# Fitting an antibody to an arsenate reductase family protein

How does an antibody hold a surface that mixes a charged side chain, exposed backbone and small nonpolar patches? Polar groups give up water when covered and need new partners, while nonpolar groups need a close fit. Our target, an arsenate reductase family protein from Myxococcia, poses this problem. Every structure and binding change here is a computed prediction, not an observation.

Target: MTVTLYQYPKCSTCRKAANWLEQQGIAYTSVHLVEATPEAPVLQDLWSRSGLPLKKLFNTAGQSYRAGNWKDRLASTSDDDALASLASDGMLIKRPLLDVGNTVLVGFREDAYRDALTS

Starting antibody variable domains: VH: EVQLVESGGGLVQPGGSLRLSCAASGFTFSSNYIHWVRQAPGKGLEWVAYINLSWGSTSYADSVKGRFTISADTSKNTAYLQMNSLRAEDTAVYYCARDGEYYIGGVLITSLMTFAYWGQGTLVTVSS VL: DIQMTQSPSSLSASVGDRVTITCRASQSIYNSLAWYQQKPGKAPKLLIYSASNLQSGVPSRFSGSRSGTDFTLTISSLQPEDFATYYCQQNRRISGTFGQGTKVEIK

Predicted starting complex, target first:
Amino acid sequence: MTVTLYQYPKCSTCRKAANWLEQQGIAYTSVHLVEATPEAPVLQDLWSRSGLPLKKLFNTAGQSYRAGNWKDRLASTSDDDALASLASDGMLIKRPLLDVGNTVLVGFREDAYRDALTS
Amino acid sequence: EVQLVESGGGLVQPGGSLRLSCAASGFTFSSNYIHWVRQAPGKGLEWVAYINLSWGSTSYADSVKGRFTISADTSKNTAYLQMNSLRAEDTAVYYCARDGEYYIGGVLITSLMTFAYWGQGTLVTVSS
Amino acid sequence: DIQMTQSPSSLSASVGDRVTITCRASQSIYNSLAWYQQKPGKAPKLLIYSASNLQSGVPSRFSGSRSGTDFTLTISSLQPEDFATYYCQQNRRISGTFGQGTKVEIK
Repeated sequence: MTVTLYQYPKCSTCRKAANWLEQQGIAYTSVHLVEATPEAPVLQDLWSRSGLPLKKLFNTAGQSYRAGNWKDRLASTSDDDALASLASDGMLIKRPLLDVGNTVLVGFREDAYRDALTS
Repeated sequence: EVQLVESGGGLVQPGGSLRLSCAASGFTFSSNYIHWVRQAPGKGLEWVAYINLSWGSTSYADSVKGRFTISADTSKNTAYLQMNSLRAEDTAVYYCARDGEYYIGGVLITSLMTFAYWGQGTLVTVSS
Repeated sequence: DIQMTQSPSSLSASVGDRVTITCRASQSIYNSLAWYQQKPGKAPKLLIYSASNLQSGVPSRFSGSRSGTDFTLTISSLQPEDFATYYCQQNRRISGTFGQGTKVEIK
């Protein structure tokens, strides 16, 4: 299975994830979340394989989240509309995302990465 | 058009040093990985090192670790390979290479260690 | 580290022949395999990435396939310009290990 890191430059957590993968010798593929923001069907697939509530795919610490008032809106927003909003603004997407085939990890936790990538 | 042009190869004695250059054009240099891959005469290919130009991280093959240093000057769109303590087995054509980019389902994917672009190579000969 | 065993080491074939080159990985690399063509005095040229995807500008007579840790490059109808050495490369790990190469000679 291909190891794909969805990331944004200048994100310190993304840099930690990339550095960890490189230190493990893993030749991952990369997607730039802002310059190459995934379309809604791709985000839906990533979300479903994460096993998490959709709100976990939102970058709640980001300015796009605050400016869009997503703290209040998300509970009354349909999944389709929320996914469309994530696809329209890559800064709104929680990062990094690690796709290891059967599973998608949200955020960087070294123990979770190790467990997912241990063969 | 992506172009990579190596220079700096030549004849050097064992224990000596040499610096190779890779001048890049036709793409955004600072958001890519640049690799060196070498090929001894009549032999196969061996990856040597990379530099991640986004964050400056580097990686080296075990055969060169501690002797070779990869670096870059982004203002000149140029990567360098400083080769120290050279040995006869370092004799090779040295290629500069870049990873490929691919669109899959509207998503741009960069595939590390998949060398879509190569320079012409520069020959390094380590001999007494 | 991951070793790539490529076979045959050389072969001779006629124009129009179907040519098959194989590469075996010493452990699972999933689809993380590339094929390169190299002509004498030239840099390698990427033909196939991710085991079966054809690089832009590469003729459709080239194809790649995978069965477990066994990978195959096929040239469906050999042309005179296909005289070259072919390399497989694993790119699951940063070592990026290449096979030893297969020299294809045109009769």

Numbering is sequential along each chain. Each design is built on, and compared with, the current lead.

## The target's helix and neighbouring strands

Q: Heavy Y33 hydrogen-bonds to target E22 and Y28, heavy G105 grazes target V42, and light Y30 rests on target M1. What do heavy Y33E, heavy G105S and light Y30F together do to complex formation?

A: It is predicted to be strongly disfavoured, with no reliable pose. A glutamate beside target E22 could bring charge repulsion, but no substitution can be singled out.

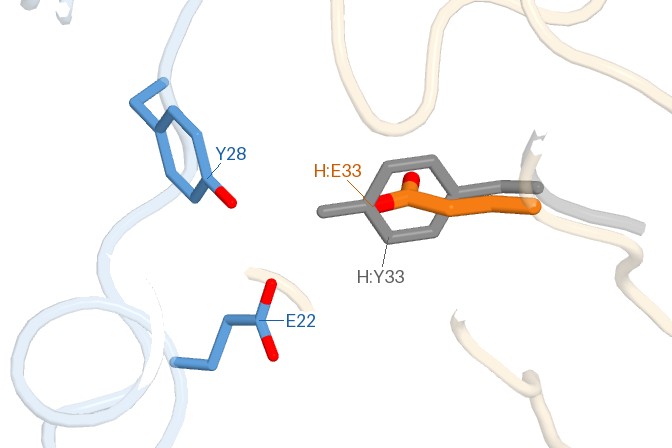
Heavy Y33E near target E22 and Y28, with the old side chain gray, the new one orange and target residues blue. These views use one predicted model apiece and draw its polar contacts as dashes; a bond that most other predictions lack is treated as absent in the text.

Q: Heavy I109, in CDR-H3, lies against target T29. How does I109M change binding?

A: It boosts predicted binding and becomes the current lead. Methionine touches target T4, T29 and V31, and heavy L112 gains a backbone hydrogen bond to target Y28. The longer, flexible side chain probably covers these strand residues better.

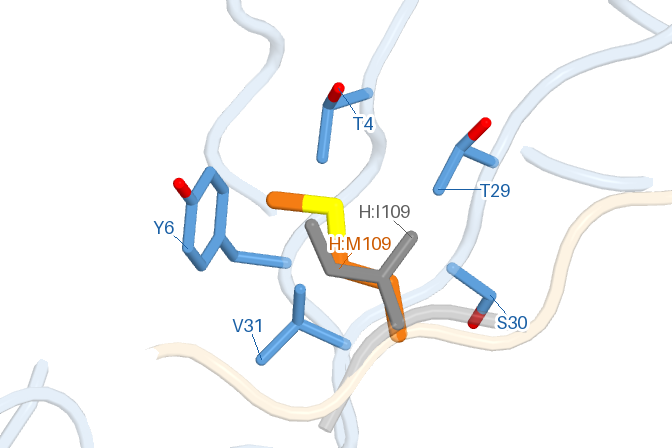
Heavy I109M beside target T4, T29 and V31.

## The loop after the target's helix

Q: Heavy Y50 hydrogen-bonds to target E22, light R92 pairs backbones with target A27, and light R93 contacts target Q24 and G25. Does combining heavy Y50R, light R92N and light R93F improve binding, or is it a liability?

A: It's a severe predicted liability, leaving no dependable pose. Arginine might seem to suit target E22, but any of these substitutions could be responsible.

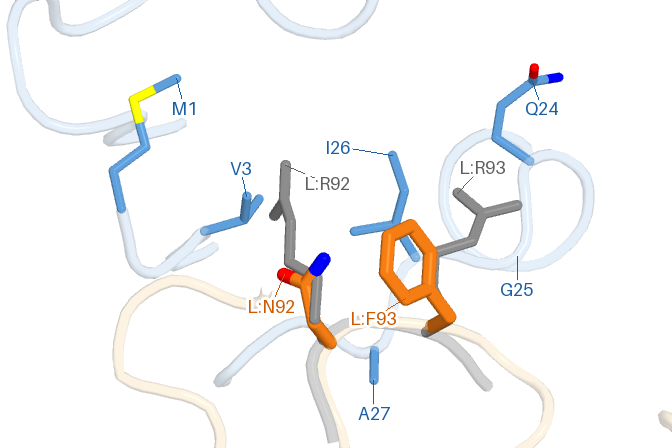
Light R92N and R93F, laid onto the earlier pose, near target Q24, G25 and A27.

Q: Heavy S57 hydrogen-bonds to target E22. Heavy L112 lies against target A27 and Y28, and light R92 bonds to that alanine's backbone. Do heavy S57T, heavy L112Y and light R92L together damage binding?

A: They do; predicted binding suffers badly, and the pose becomes uncertain. Tyrosine may be too bulky here, though this design cannot isolate it.

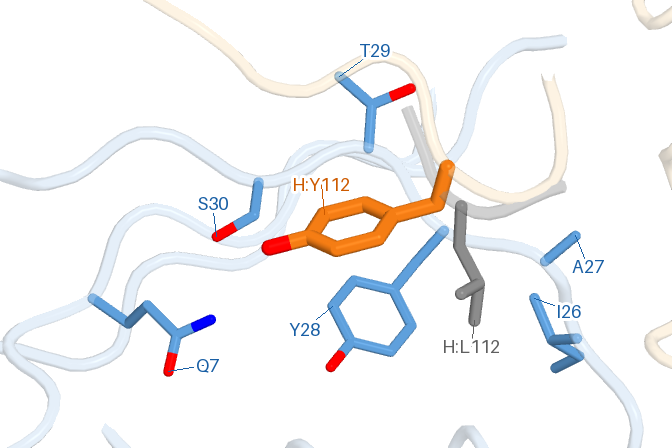
Heavy L112Y, laid onto the earlier pose, near target A27 and Y28.

Q: Heavy L112 also pairs backbones with target Y28. Does binding get worse or better with L112I alone?

A: Worse, the prediction says. Isoleucine still touches target Y28 but loses the backbone bond and the contact with target A27. Heavy W55 gains contacts with target Q7 and P9, evidently without compensating. Branching nearer the backbone may fit this lead's loop less well.

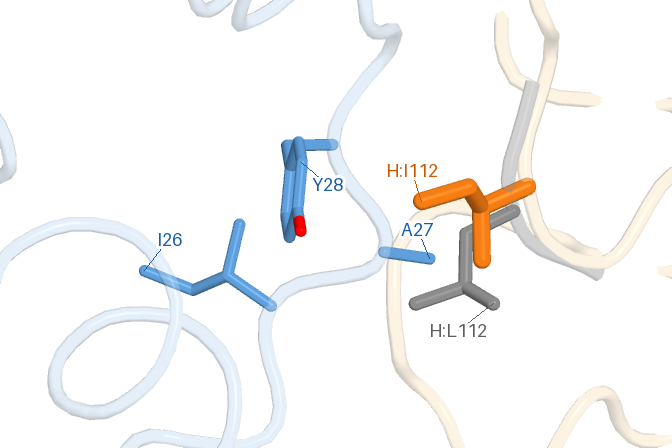
Heavy L112I beside target A27 and Y28.

Q: Heavy M113 leans on target A27. How does M113Q affect the thermodynamic favourability of binding?

A: It goes down sharply in the prediction. Glutamine finds no lasting target contact. One small contact hardly explains so large a loss; methionine may also support the antibody's own loop.

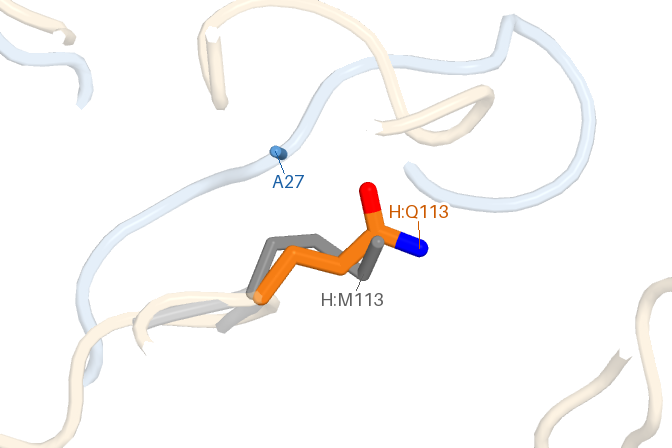
Heavy M113Q near target A27.

## Where CDR-H2 and CDR-H3 meet the target

Q: Heavy S54 has no regular target partner. Heavy W55 lies on target R15 and A18 and hydrogen-bonds to target N19, while light R92 pairs with target A27. What do heavy S54I, heavy W55F and light R92N do to complex formation?

A: It is predicted to be favoured, and the new current lead keeps all three. Heavy I54 reaches target P9, and heavy F55 touches target Q7, P9, C14, R15 and A18. Light N92 retains the backbone bond, light R93 adds one to target G25, and heavy M113 leaves target A27. Broader nonpolar packing plausibly helps, but the credit cannot be divided.

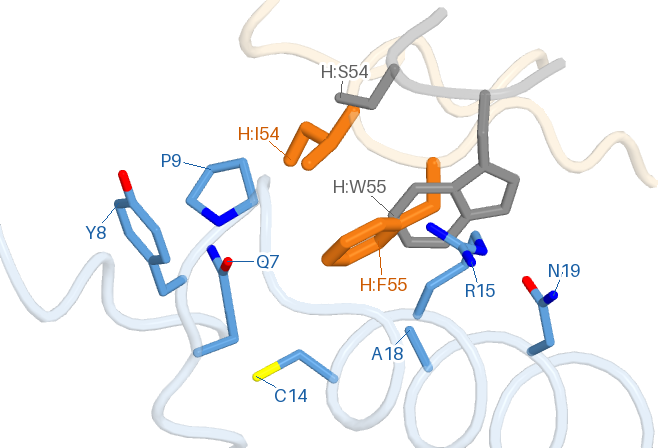
Heavy W55F and S54I beside target Q7, P9, C14, R15 and A18.

Q: Heavy L112 still lies against target A27 and Y28, bonding to the latter's backbone. How does L112P change binding?

A: It erodes predicted binding. Proline only brushes target Y28 and T29. Heavy Y33 also loses its packing against target E22, although light Y30 gains a bond to target M1. Proline lacks a backbone NH and restricts the loop, which probably spoils the pairing.

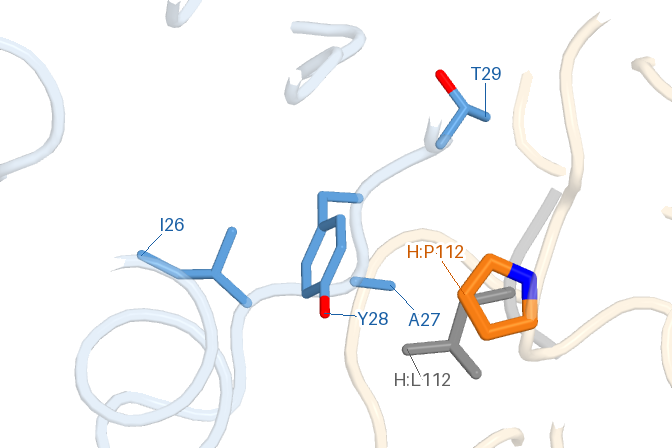
Heavy L112P near target Y28 and T29.

Q: Heavy N52 hydrogen-bonds to target E22. Is N52P an improvement or a liability?

A: It's a predicted liability. The bond disappears, and heavy F55 loses target Q7, P9 and C14, despite new contacts from heavy S111 and M113. Proline cannot donate a hydrogen bond and may reshape CDR-H2.

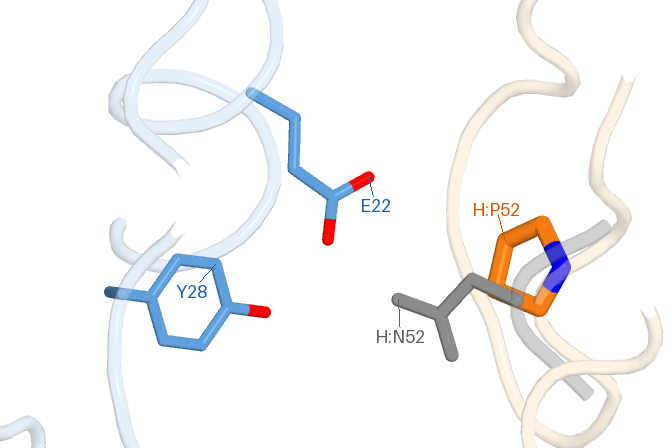
Heavy N52P near target E22 and Y28.

Q: Heavy S57 is another hydrogen-bond partner of target E22. Does S57T alone damage binding?

A: It doesn't; predicted binding is stable, and the current lead stays. Threonine keeps the bond and also touches target N19. The shared hydroxyl probably matters more than the added methyl.

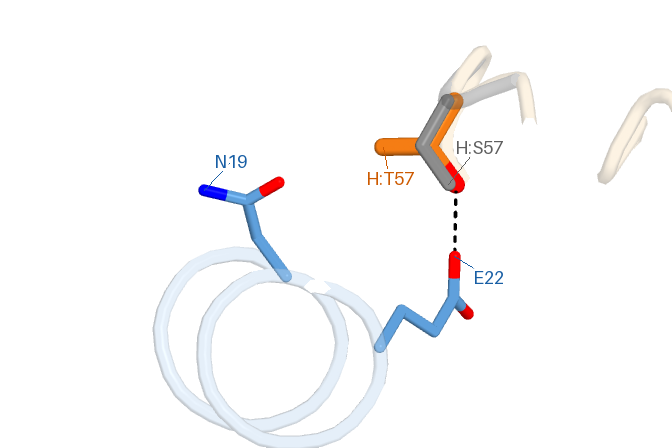
Heavy S57T beside target N19 and E22.

## Around target E22 and A27

Q: Light I94, in CDR-L3, nestles against target E22, G25, I26 and A27, and pairs backbones with target G25. Does binding get worse or better with I94G?

A: Far worse, by prediction, and no credible pose emerges. Glycine probably empties this hollow and loosens the loop.

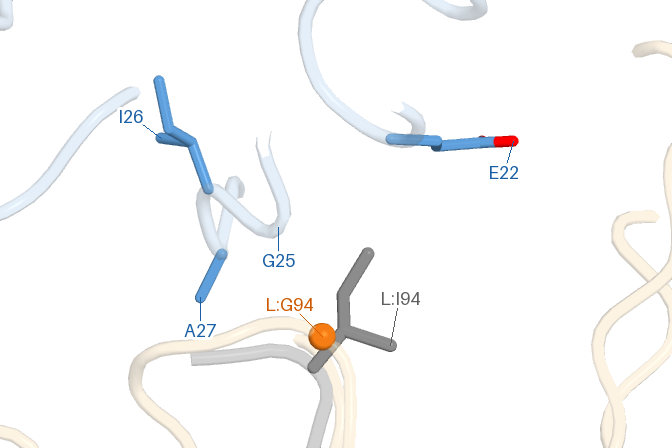
Light I94G near target E22, G25, I26 and A27.

Q: Heavy Y33, in CDR-H1, lies against target E22 and hydrogen-bonds to it and to target Y28. How does Y33F affect the favourability of binding?

A: It goes up in the prediction, making this the current lead. Phenylalanine keeps the packing and gives up the hydrogen bonds. With heavy Y50, N52 and S57 still serving target E22, the hydroxyl may not have repaid the cost of shedding water.

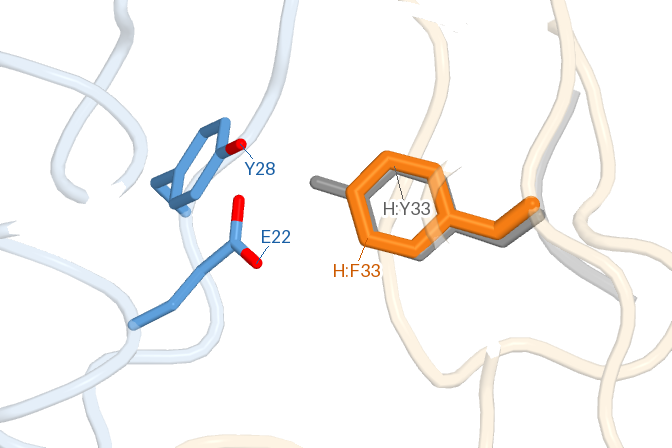
Heavy Y33F beside target E22 and Y28.

Q: In this lead, heavy L112 touches target A27 and Y28 without a steady backbone bond. What does L112I now do to complex formation?

A: It is predicted to leave it essentially unaffected, so leucine stays. Isoleucine touches target Y28 and bonds to its backbone, while heavy M113 covers target A27. These contacts may offset the cost seen earlier, suggesting that context matters.

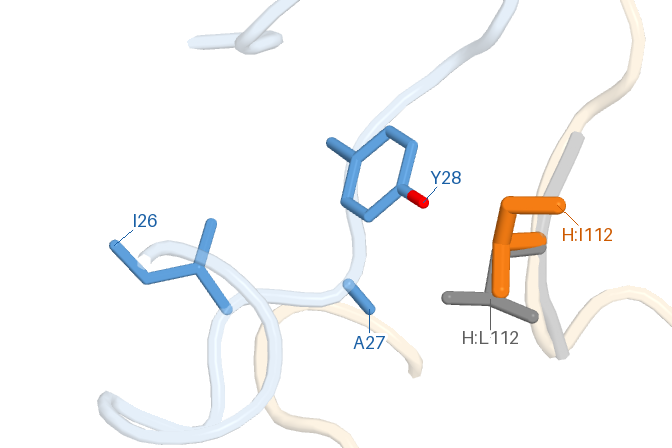
Heavy L112I near target I26, A27 and Y28.

Q: Heavy I54 touches target P9, heavy V107 touches target V31 and V42, and heavy L112 touches target A27 and Y28. How do heavy I54T, V107T and L112M together change binding?

A: They leave predicted binding about as is, and are not kept. Heavy T54 retains its contact, while heavy T107 loses target V42. Heavy M112 adds the backbone bond to target Y28 and reaches target E22, which heavy F33 leaves. Gains and losses may cancel.

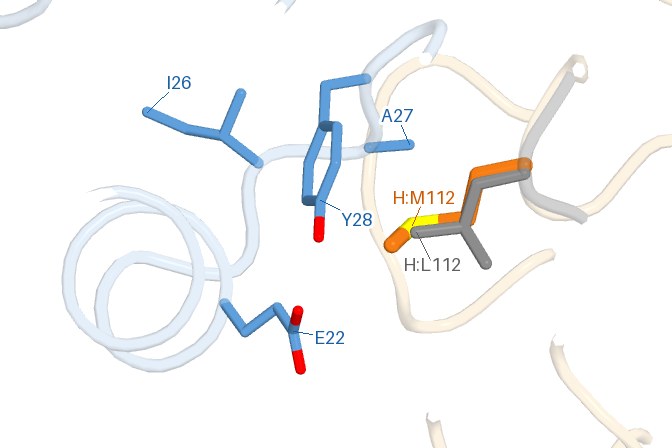
Heavy L112M beside target E22, A27 and Y28.

Q: Light N92 pairs backbones with target A27. Does N92I improve binding, or is it a liability?

A: Neither; it's predicted to be neutral, and asparagine stays. Isoleucine keeps the bond, probably because it needs only backbone atoms.

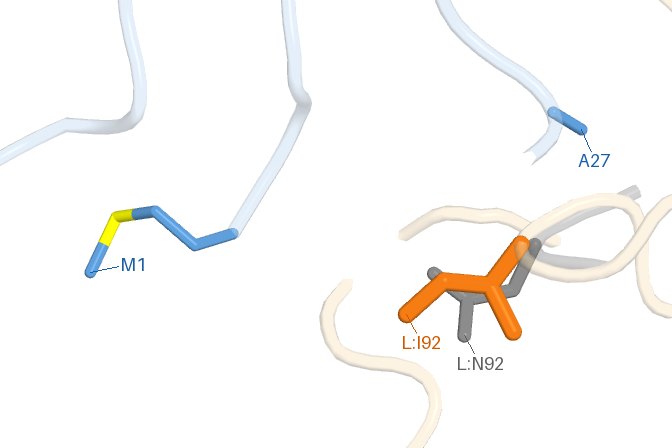
Light N92I near target M1 and A27.

## What this target wants

The best design carries heavy Y33F, S54I, W55F and I109M with light R92N, and is predicted to bind far better than the start.

Final sequence: VH: EVQLVESGGGLVQPGGSLRLSCAASGFTFSSNFIHWVRQAPGKGLEWVAYINLIFGSTSYADSVKGRFTISADTSKNTAYLQMNSLRAEDTAVYYCARDGEYYIGGVLMTSLMTFAYWGQGTLVTVSS VL: DIQMTQSPSSLSASVGDRVTITCRASQSIYNSLAWYQQKPGKAPKLLIYSASNLQSGVPSRFSGSRSGTDFTLTISSLQPEDFATYYCQQNNRISGTFGQGTKVEIK

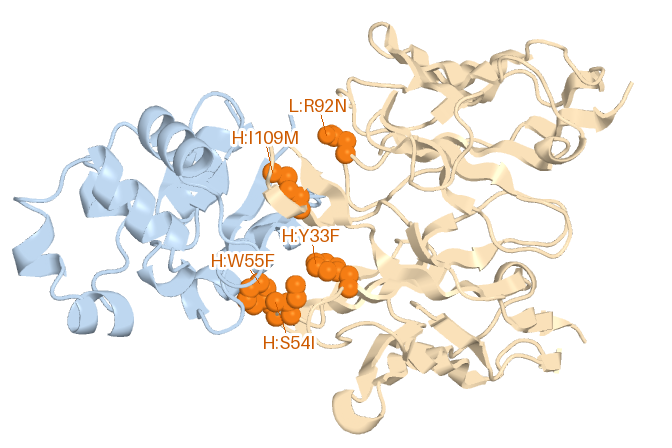
The final complex, with the target pale blue, the antibody pale orange and side chains that differ from the start as orange spheres.

Around target E22, the predictions favour hydrogen-bond donors at heavy 50, 52 and 57, with phenylalanine at heavy 33. They favour methionine at heavy 109 across the target's strands and, as part of a combined change, isoleucine and phenylalanine at heavy 54 and 55 near target P9.

Along target G25 to S30, the modelled interface rests on backbone pairing from light 92, light 94 and heavy 110, with isoleucine filling the hollow at light 94. Heavy 112 suits leucine or, depending on context, a similar nonpolar residue, and heavy 113 prefers methionine to glutamine.

The predictions argue against proline at heavy 52 or 112 and glycine at light 94. Less certainly, they discourage charged replacements for the aromatic residues facing target E22.